Biochemist: The target is a YceI family protein from Acidobacteriota: MKRAMLLLSLLALPVCASPTRYYVKPVYTSIRFSIVKWGVLKEEGIFRDFDGTLIYDPAHPEGSQIDVVAKTASLDTKNSARDQTVIGEDFLDAARYPTLEFHSTAVDHNFVTGNLTIHGTTRSVRFPVTSLGVHEIASIGKMAGFETTFTINRRDFGVLGSRWGAVPGVLSDNVELHITIGAITRP

The starting binder is a nanobody, numbered sequentially along its chain: QVQLVESGGGLVQAGGSLRLSCAASRSIDDAFFIGWYRQAPGKQRELVADIPYLYGKLYADSVKGRFTIARDNAKNTAYLQMNSLKPEDTAVYYCNAQIPFDEEPNLWGQGTQVTVSS

Backbone model:
Amino acid sequence: MKRAMLLLSLLALPVCASPTRYYVKPVYTSIRFSIVKWGVLKEEGIFRDFDGTLIYDPAHPEGSQIDVVAKTASLDTKNSARDQTVIGEDFLDAARYPTLEFHSTAVDHNFVTGNLTIHGTTRSVRFPVTSLGVHEIASIGKMAGFETTFTINRRDFGVLGSRWGAVPGVLSDNVELHITIGAITRP
Amino acid sequence: QVQLVESGGGLVQAGGSLRLSCAASRSIDDAFFIGWYRQAPGKQRELVADIPYLYGKLYADSVKGRFTIARDNAKNTAYLQMNSLKPEDTAVYYCNAQIPFDEEPNLWGQGTQVTVSS
Repeated sequence: MKRAMLLLSLLALPVCASPTRYYVKPVYTSIRFSIVKWGVLKEEGIFRDFDGTLIYDPAHPEGSQIDVVAKTASLDTKNSARDQTVIGEDFLDAARYPTLEFHSTAVDHNFVTGNLTIHGTTRSVRFPVTSLGVHEIASIGKMAGFETTFTINRRDFGVLGSRWGAVPGVLSDNVELHITIGAITRP
Repeated sequence: QVQLVESGGGLVQAGGSLRLSCAASRSIDDAFFIGWYRQAPGKQRELVADIPYLYGKLYADSVKGRFTIARDNAKNTAYLQMNSLKPEDTAVYYCNAQIPFDEEPNLWGQGTQVTVSS
């Protein structure tokens, strides 16, 4: 009495190694940030208006690239008085610096490195990225999802908050970014 | 409204060369990318070459070493130099660009025919 052990072999289909251009879709994408007030209160916001594109090669990520531009004035913290303060000259100064930009310079399986421009100041940042997968959808083409969370220091970009934002303990220097990207191969 | 106009297509013998041009009706300095796709009859449109904003020219595997993409921002023009052409390169070649916040977020030219005879 021996039960034959059925070995279910997974067929390893070859991955298409060709890089593919994906178009970032706002409906599948969020650009969120958070900052700590008075050491205890987490305040959150988003940017509503952005555009972007991505070349993604899961087999050879070093050939991948991402480019994103967001409108500074599209900031939304669900408080219109706060929004006006943050896009004003003490913080992001949207009148002078109408866009935030990220352009990658290097990509690997786990990290993206690139040039982040905020408030007219450009800094190189490196952050982990999680691929949520690639899925073929007949009417859309391929869909790719990515997620990242990383921290920047607003002072590195000259975002000082000349009044209450500069007072020690009122507003954290660290800003946490949480970004989810959904992109599709159909424009 | 930004327009892309291709030129330089035609008939060429296998092993020959062609240079495609894509002239944009405005500055392309801020484009996320400008590049070339091709479509043979009965096939899906495929990427040929792409020159993104900063770094890293991108080529399809089937054209690497034979095709070279360049852009001349002063002339608002991208070029595709196609050398060592094969019959398999026969297709309509389309210029393609994406410019941030444009009314037409993904721009296509009308296409130019490339035919490679044996």

How does it sit?

Structural biologist: Every structure and outcome here is computed rather than measured. The nanobody lies mainly against the target's strands. In CDR1, Phe32 and Phe33 flank target Thr53. In CDR2, Asp50 forms a salt bridge with target Arg21. CDR3 reaches from target Tyr23 across to target Lys71.

Biochemist: The first mutant pairs Pro52Tyr in CDR2 with Phe101Lys in CDR3. The proline touches target Gln65; the phenylalanine covers target Phe50, Asp51, Val69, Ala70 and Lys71. Would this be a step backward?

Structural biologist: Yes, predicted binding worsens sharply, and no reliable pose emerges. Lysine may suit that partly hydrophobic patch poorly, but either swap could be responsible.

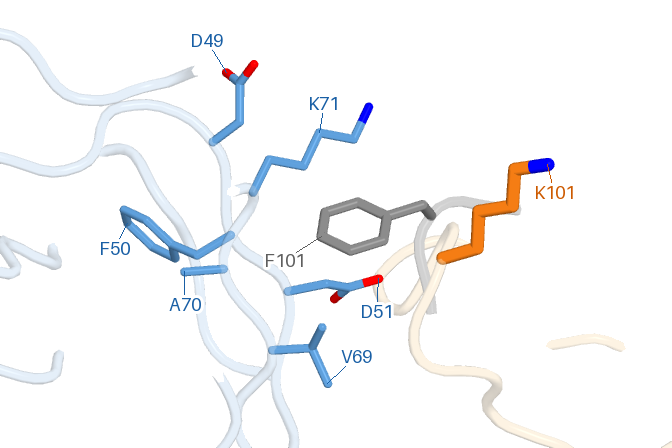
Phe101Lys is overlaid on the earlier pose near target Phe50 and Val69, with the old side chain gray, the new orange and target residues blue. Throughout, dashed lines are the polar contacts of just the one model drawn; some don't hold up in repeat predictions, and the text doesn't count them.

Biochemist: Binder Pro100, in CDR3, only grazes target Asp51. Would Pro100Asn bind more weakly than the incumbent, still our starting design, or more strongly?

Structural biologist: Far more weakly, by prediction, with no dependable placement. So slight a contact hardly explains that; perhaps proline's rigidity shapes the loop.

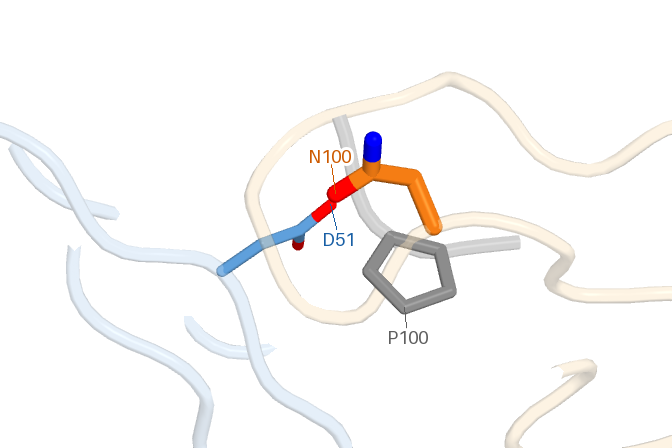
Pro100Asn is overlaid on the earlier pose beside target Asp51.

Biochemist: Binder Phe33 rests against target Arg21, Tyr23 and Thr53, while CDR3's Asn106 hydrogen-bonds to that tyrosine and touches target Pro187. How does Phe33Val with Asn106Asp rank against the incumbent?

Structural biologist: The incumbent is predicted to bind much more strongly. The mutant's pose is uncertain, and either the lost ring or the added charge might matter.

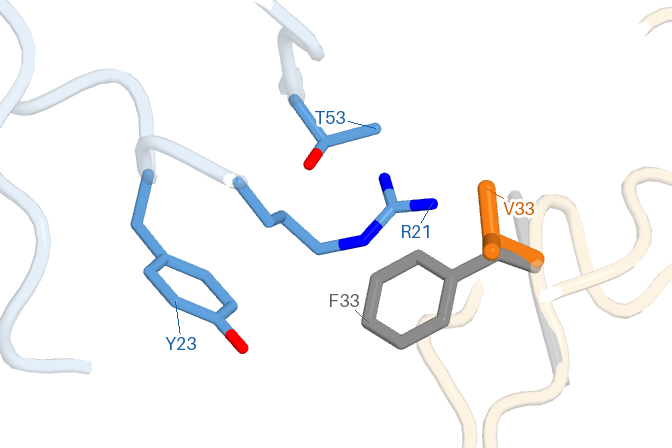
Phe33Val is overlaid on the earlier pose near target Arg21, Tyr23 and Thr53.

Biochemist: CDR3's Ile99 just brushes target Asp51. Would Ile99Ser set the binder back?

Structural biologist: Yes, modelled binding falls steeply, leaving no convincing pose. The contacts don't explain it, though isoleucine may brace the loop.

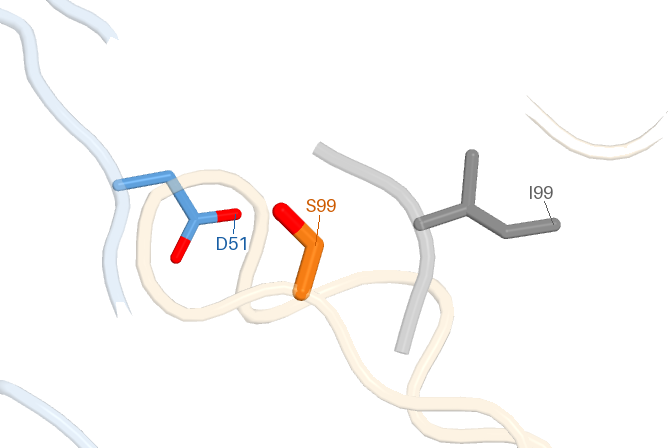
Ile99Ser is overlaid on the earlier pose beside target Asp51.

Biochemist: Take Tyr55Arg and Gly56Ser in CDR2, with Asp102Arg in CDR3. Only the tyrosine has a steady partner, target Thr105. Weaker or stronger?

Structural biologist: Stronger, the prediction says, so this becomes the incumbent. Binder Arg55 forms a salt bridge with target Asp67, lies against target Gln65, and hydrogen-bonds to target Ser104 and the Ile66 backbone. The other new residues make no lasting contact. Elsewhere, binder Asn96 and Pro100 gain contacts, while binder Pro52, Gln98 and Phe101 lose some. Arg55 plausibly drives the gain, but it isn't tested alone.

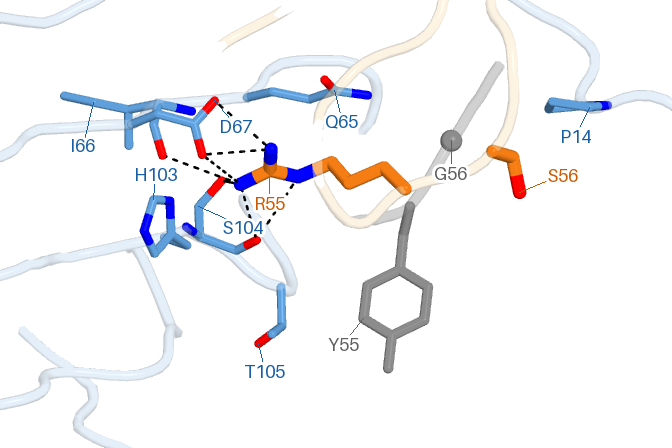
Tyr55Arg and Gly56Ser appear with target Gln65, Asp67, Ser104 and Thr105.

Biochemist: Phe33Thr alone removes the ring beside target Arg21, Tyr23 and Thr53. Which binds more strongly, mutant or incumbent?

Structural biologist: The incumbent, by a wide predicted margin. The mutant cannot be placed reliably; threonine is probably too small to cover that surface.

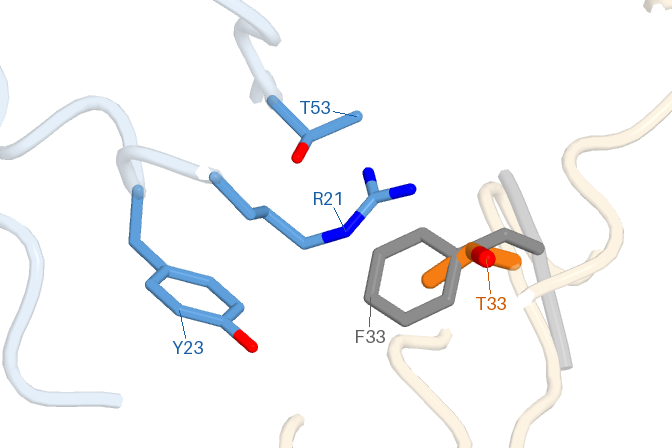
Phe33Thr appears with target Arg21, Tyr23 and Thr53.

Biochemist: Now Asp50Gly, Gln98Met and Pro100Ser. The aspartate pairs with target Arg21, and the proline touches target Asp51. The CDR3 glutamine meets target Tyr23 and hydrogen-bonds to target Thr53 and the Gly52 backbone. A step backward?

Structural biologist: Yes, a large one in computed binding, with no trustworthy pose. Losing the salt bridge or loosening the loop could each contribute.

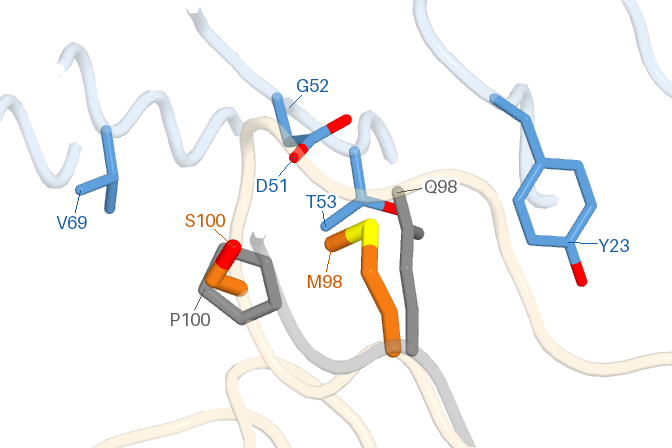
Gln98Met and Pro100Ser are overlaid on the earlier pose near target Tyr23, Asp51 and Thr53.

Biochemist: What about Phe33Asn, Lys57Phe and Asn96Trp? Binder Phe33 covers its usual patch, CDR2's Lys57 has no steady partner, and CDR3's Asn96 hydrogen-bonds to target Tyr23. Weaker or stronger?

Structural biologist: Much weaker is the expectation. Binder Asn33 scarcely reaches target Arg21. The tryptophan leans on that arginine, but the bond to target Tyr23 is gone, and binder Phe57 finds no partner. Losing the ring at 33 probably contributes.

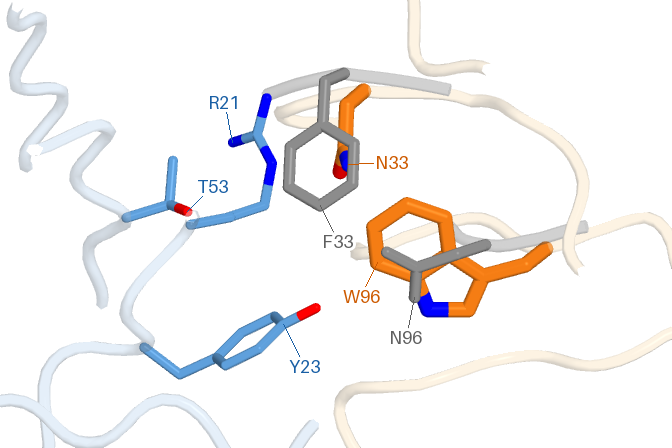
Phe33Asn and Asn96Trp appear with target Arg21, Tyr23 and Thr53.

Biochemist: Binder Phe32 spans target Asp51, Gly52, Thr53, Asp67 and Val69. Rank Phe32Pro against the incumbent.

Structural biologist: The incumbent is modelled as far stronger, and the mutant's placement is unresolved. Proline may distort CDR1 as well as shrink the contact.

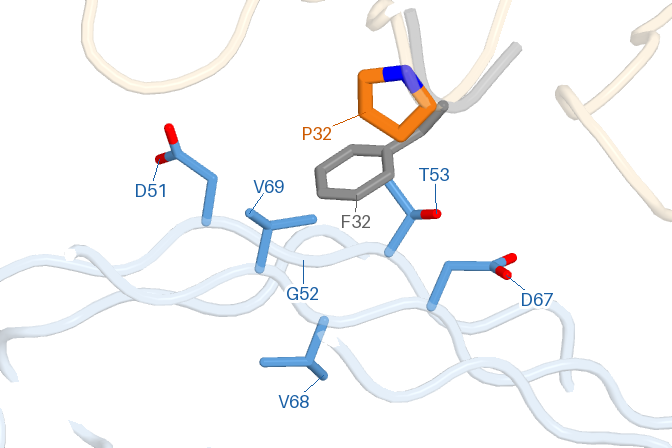
Phe32Pro appears with target Asp51, Thr53, Asp67 and Val69.

Biochemist: Phe33Tyr changes the ring by target Arg21 and Tyr23, and Arg55His replaces the salt-bridge partner of target Asp67. Together, a step backward?

Structural biologist: No, a large predicted step forward, and both swaps carry on. Binder Tyr33 stays against target Arg21 and hydrogen-bonds to target Tyr23. Binder His55 touches target Gln65 and hydrogen-bonds to target Asp67, while the backbone of binder Ser56 now bonds to that glutamine. Rings with polar groups seem to suit this surface, though the credit can't be divided.

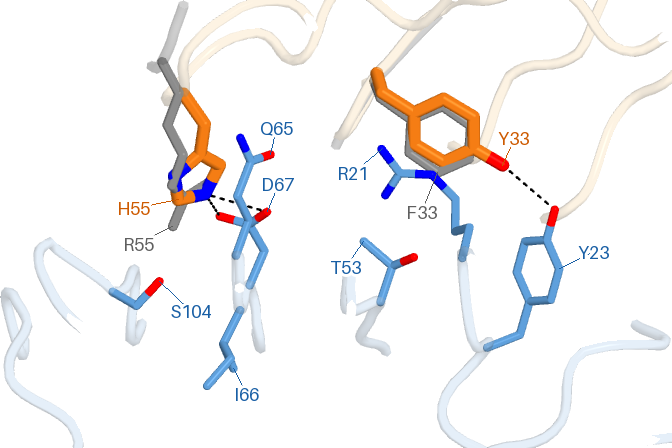
Arg55His and Phe33Tyr appear with target Arg21, Tyr23, Gln65 and Asp67.

Biochemist: CDR2's Leu54 touches target His103, and binder Phe101 still covers the patch around target Phe50 and Val69. Is Leu54Ile with Phe101Gln weaker or stronger?

Structural biologist: Far weaker, as computed, without a credible pose. Both polar replacements at 101 accompany losses, suggesting the ring matters, but neither comes alone.

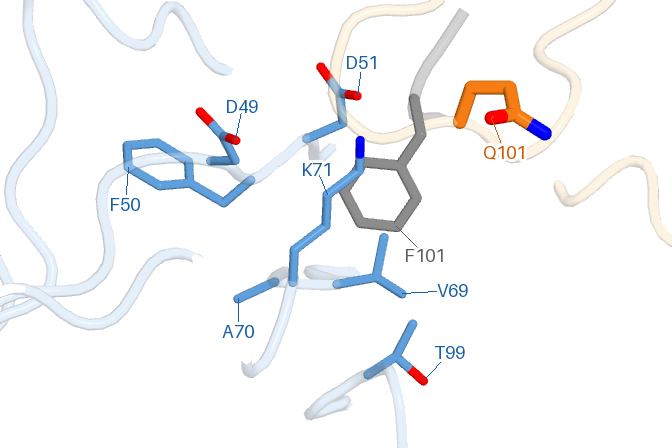
Phe101Gln is overlaid on the earlier pose near target Phe50, Val69 and Lys71.

Biochemist: Binder Gln98 still touches target Tyr23 and hydrogen-bonds to target Gly52 and Thr53. Where does Gln98Phe rank?

Structural biologist: The mutant is predicted to be stronger and becomes the incumbent. Its ring lies against target Tyr23, Asp51 and Thr53. Broad packing apparently outweighs the lost hydrogen bonds.

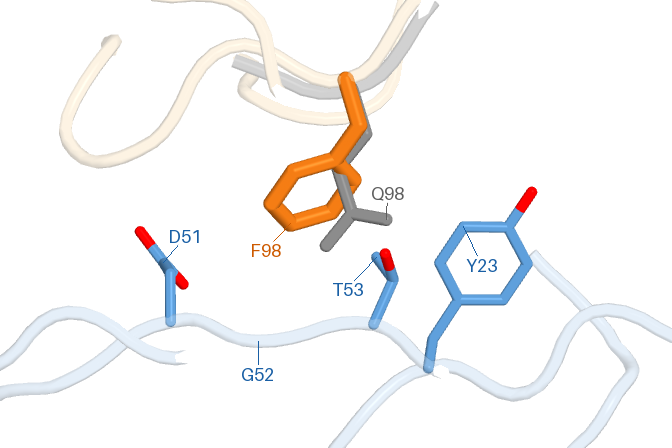
Gln98Phe appears with target Tyr23, Asp51, Gly52 and Thr53.

Biochemist: Binder Phe32 spans target Asp51 to Thr53 and Asp67 to Val69; binder Ser56 bonds through its backbone to target Gln65. Would Phe32Leu with Ser56Thr be a step backward?

Structural biologist: No, predicted binding more or less stands still, so the incumbent stays. Leucine keeps only target Asp67, and threonine preserves the backbone bond. Binder Glu46, Leu47 and Ala60 pick up target Ser18, which may compensate.

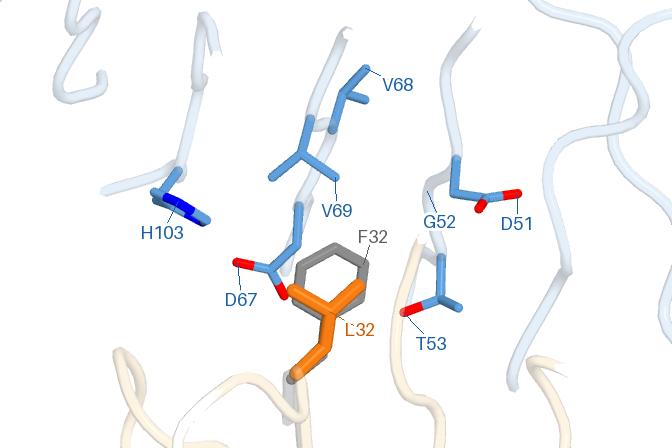
Phe32Leu appears with target Thr53, Asp67 and Val69.

Biochemist: Phe32Glu and Ser56Arg alter those same sites, and Tyr33Ser replaces the partner of target Arg21 and Tyr23. Weaker or stronger together?

Structural biologist: Much weaker in the prediction, with no settled pose. Target Asp51 and Asp67 may repel the glutamate, and position 33 again lacks its ring.

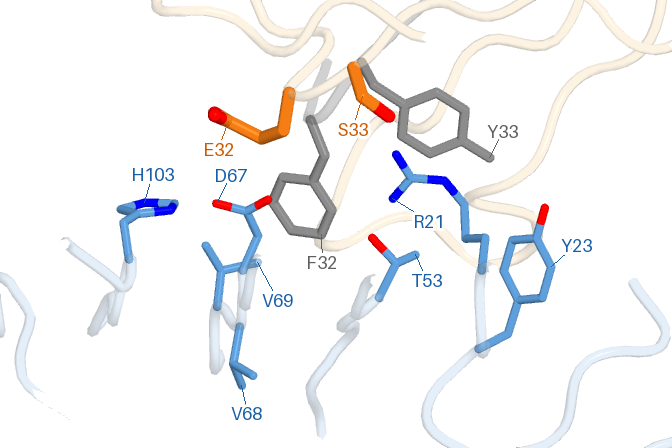
Phe32Glu and Tyr33Ser are overlaid on the earlier pose near target Arg21, Tyr23 and Asp67.

Biochemist: Rank Ser56Arg with Pro100Tyr against the incumbent. The serine bonds to target Gln65, and the proline touches target Asp51 and Val69.

Structural biologist: The incumbent is expected to bind far more strongly. Tyrosine keeps proline's partners, and arginine hydrogen-bonds to the backbones of target Glu62, Ser64 and Thr105. However, binder His55 loses target Gln65 and Asp67. That loss, or a less rigid CDR3, may outweigh the new bonds.

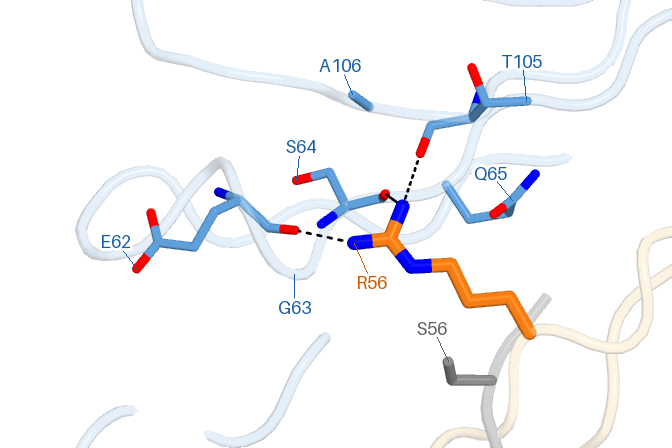
Ser56Arg appears with target Glu62, Ser64, Gln65 and Thr105.

Biochemist: Which design is best overall?

Structural biologist: The one carrying Phe33Tyr, Tyr55His, Gly56Ser, Gln98Phe and Asp102Arg. It has a confidently modelled interface and far better predicted binding than the start: QVQLVESGGGLVQAGGSLRLSCAASRSIDDAFYIGWYRQAPGKQRELVADIPYLHSKLYADSVKGRFTIARDNAKNTAYLQMNSLKPEDTAVYYCNAFIPFREEPNLWGQGTQVTVSS

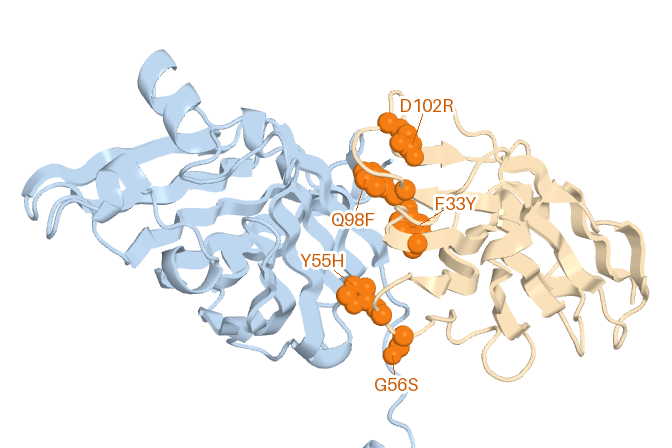
The final complex shows the target pale blue and the binder pale orange, with side chains that differ from the start as orange spheres.

Biochemist: So what does this target want from a binder?

Structural biologist: The predictions favor rings laid across its strands: an aromatic at binder 33 against target Arg21 and Tyr23, phenylalanine at binder 98 beside that tyrosine, and probably phenylalanine at binder 101 over target Phe50 and Val69. Binder 32 seems to need hydrophobic bulk, either phenylalanine or leucine.

Around that core, they favor a hydrogen-bond donor at binder 55 facing target Asp67, and the best design keeps binder Asp50 paired with target Arg21. Keep binder Ile99 and Pro100, which may shape CDR3. Avoid small side chains at binder 33 and proline at 32. On weaker evidence, avoid an acid at 32, arginine at 56 and polar residues at 101.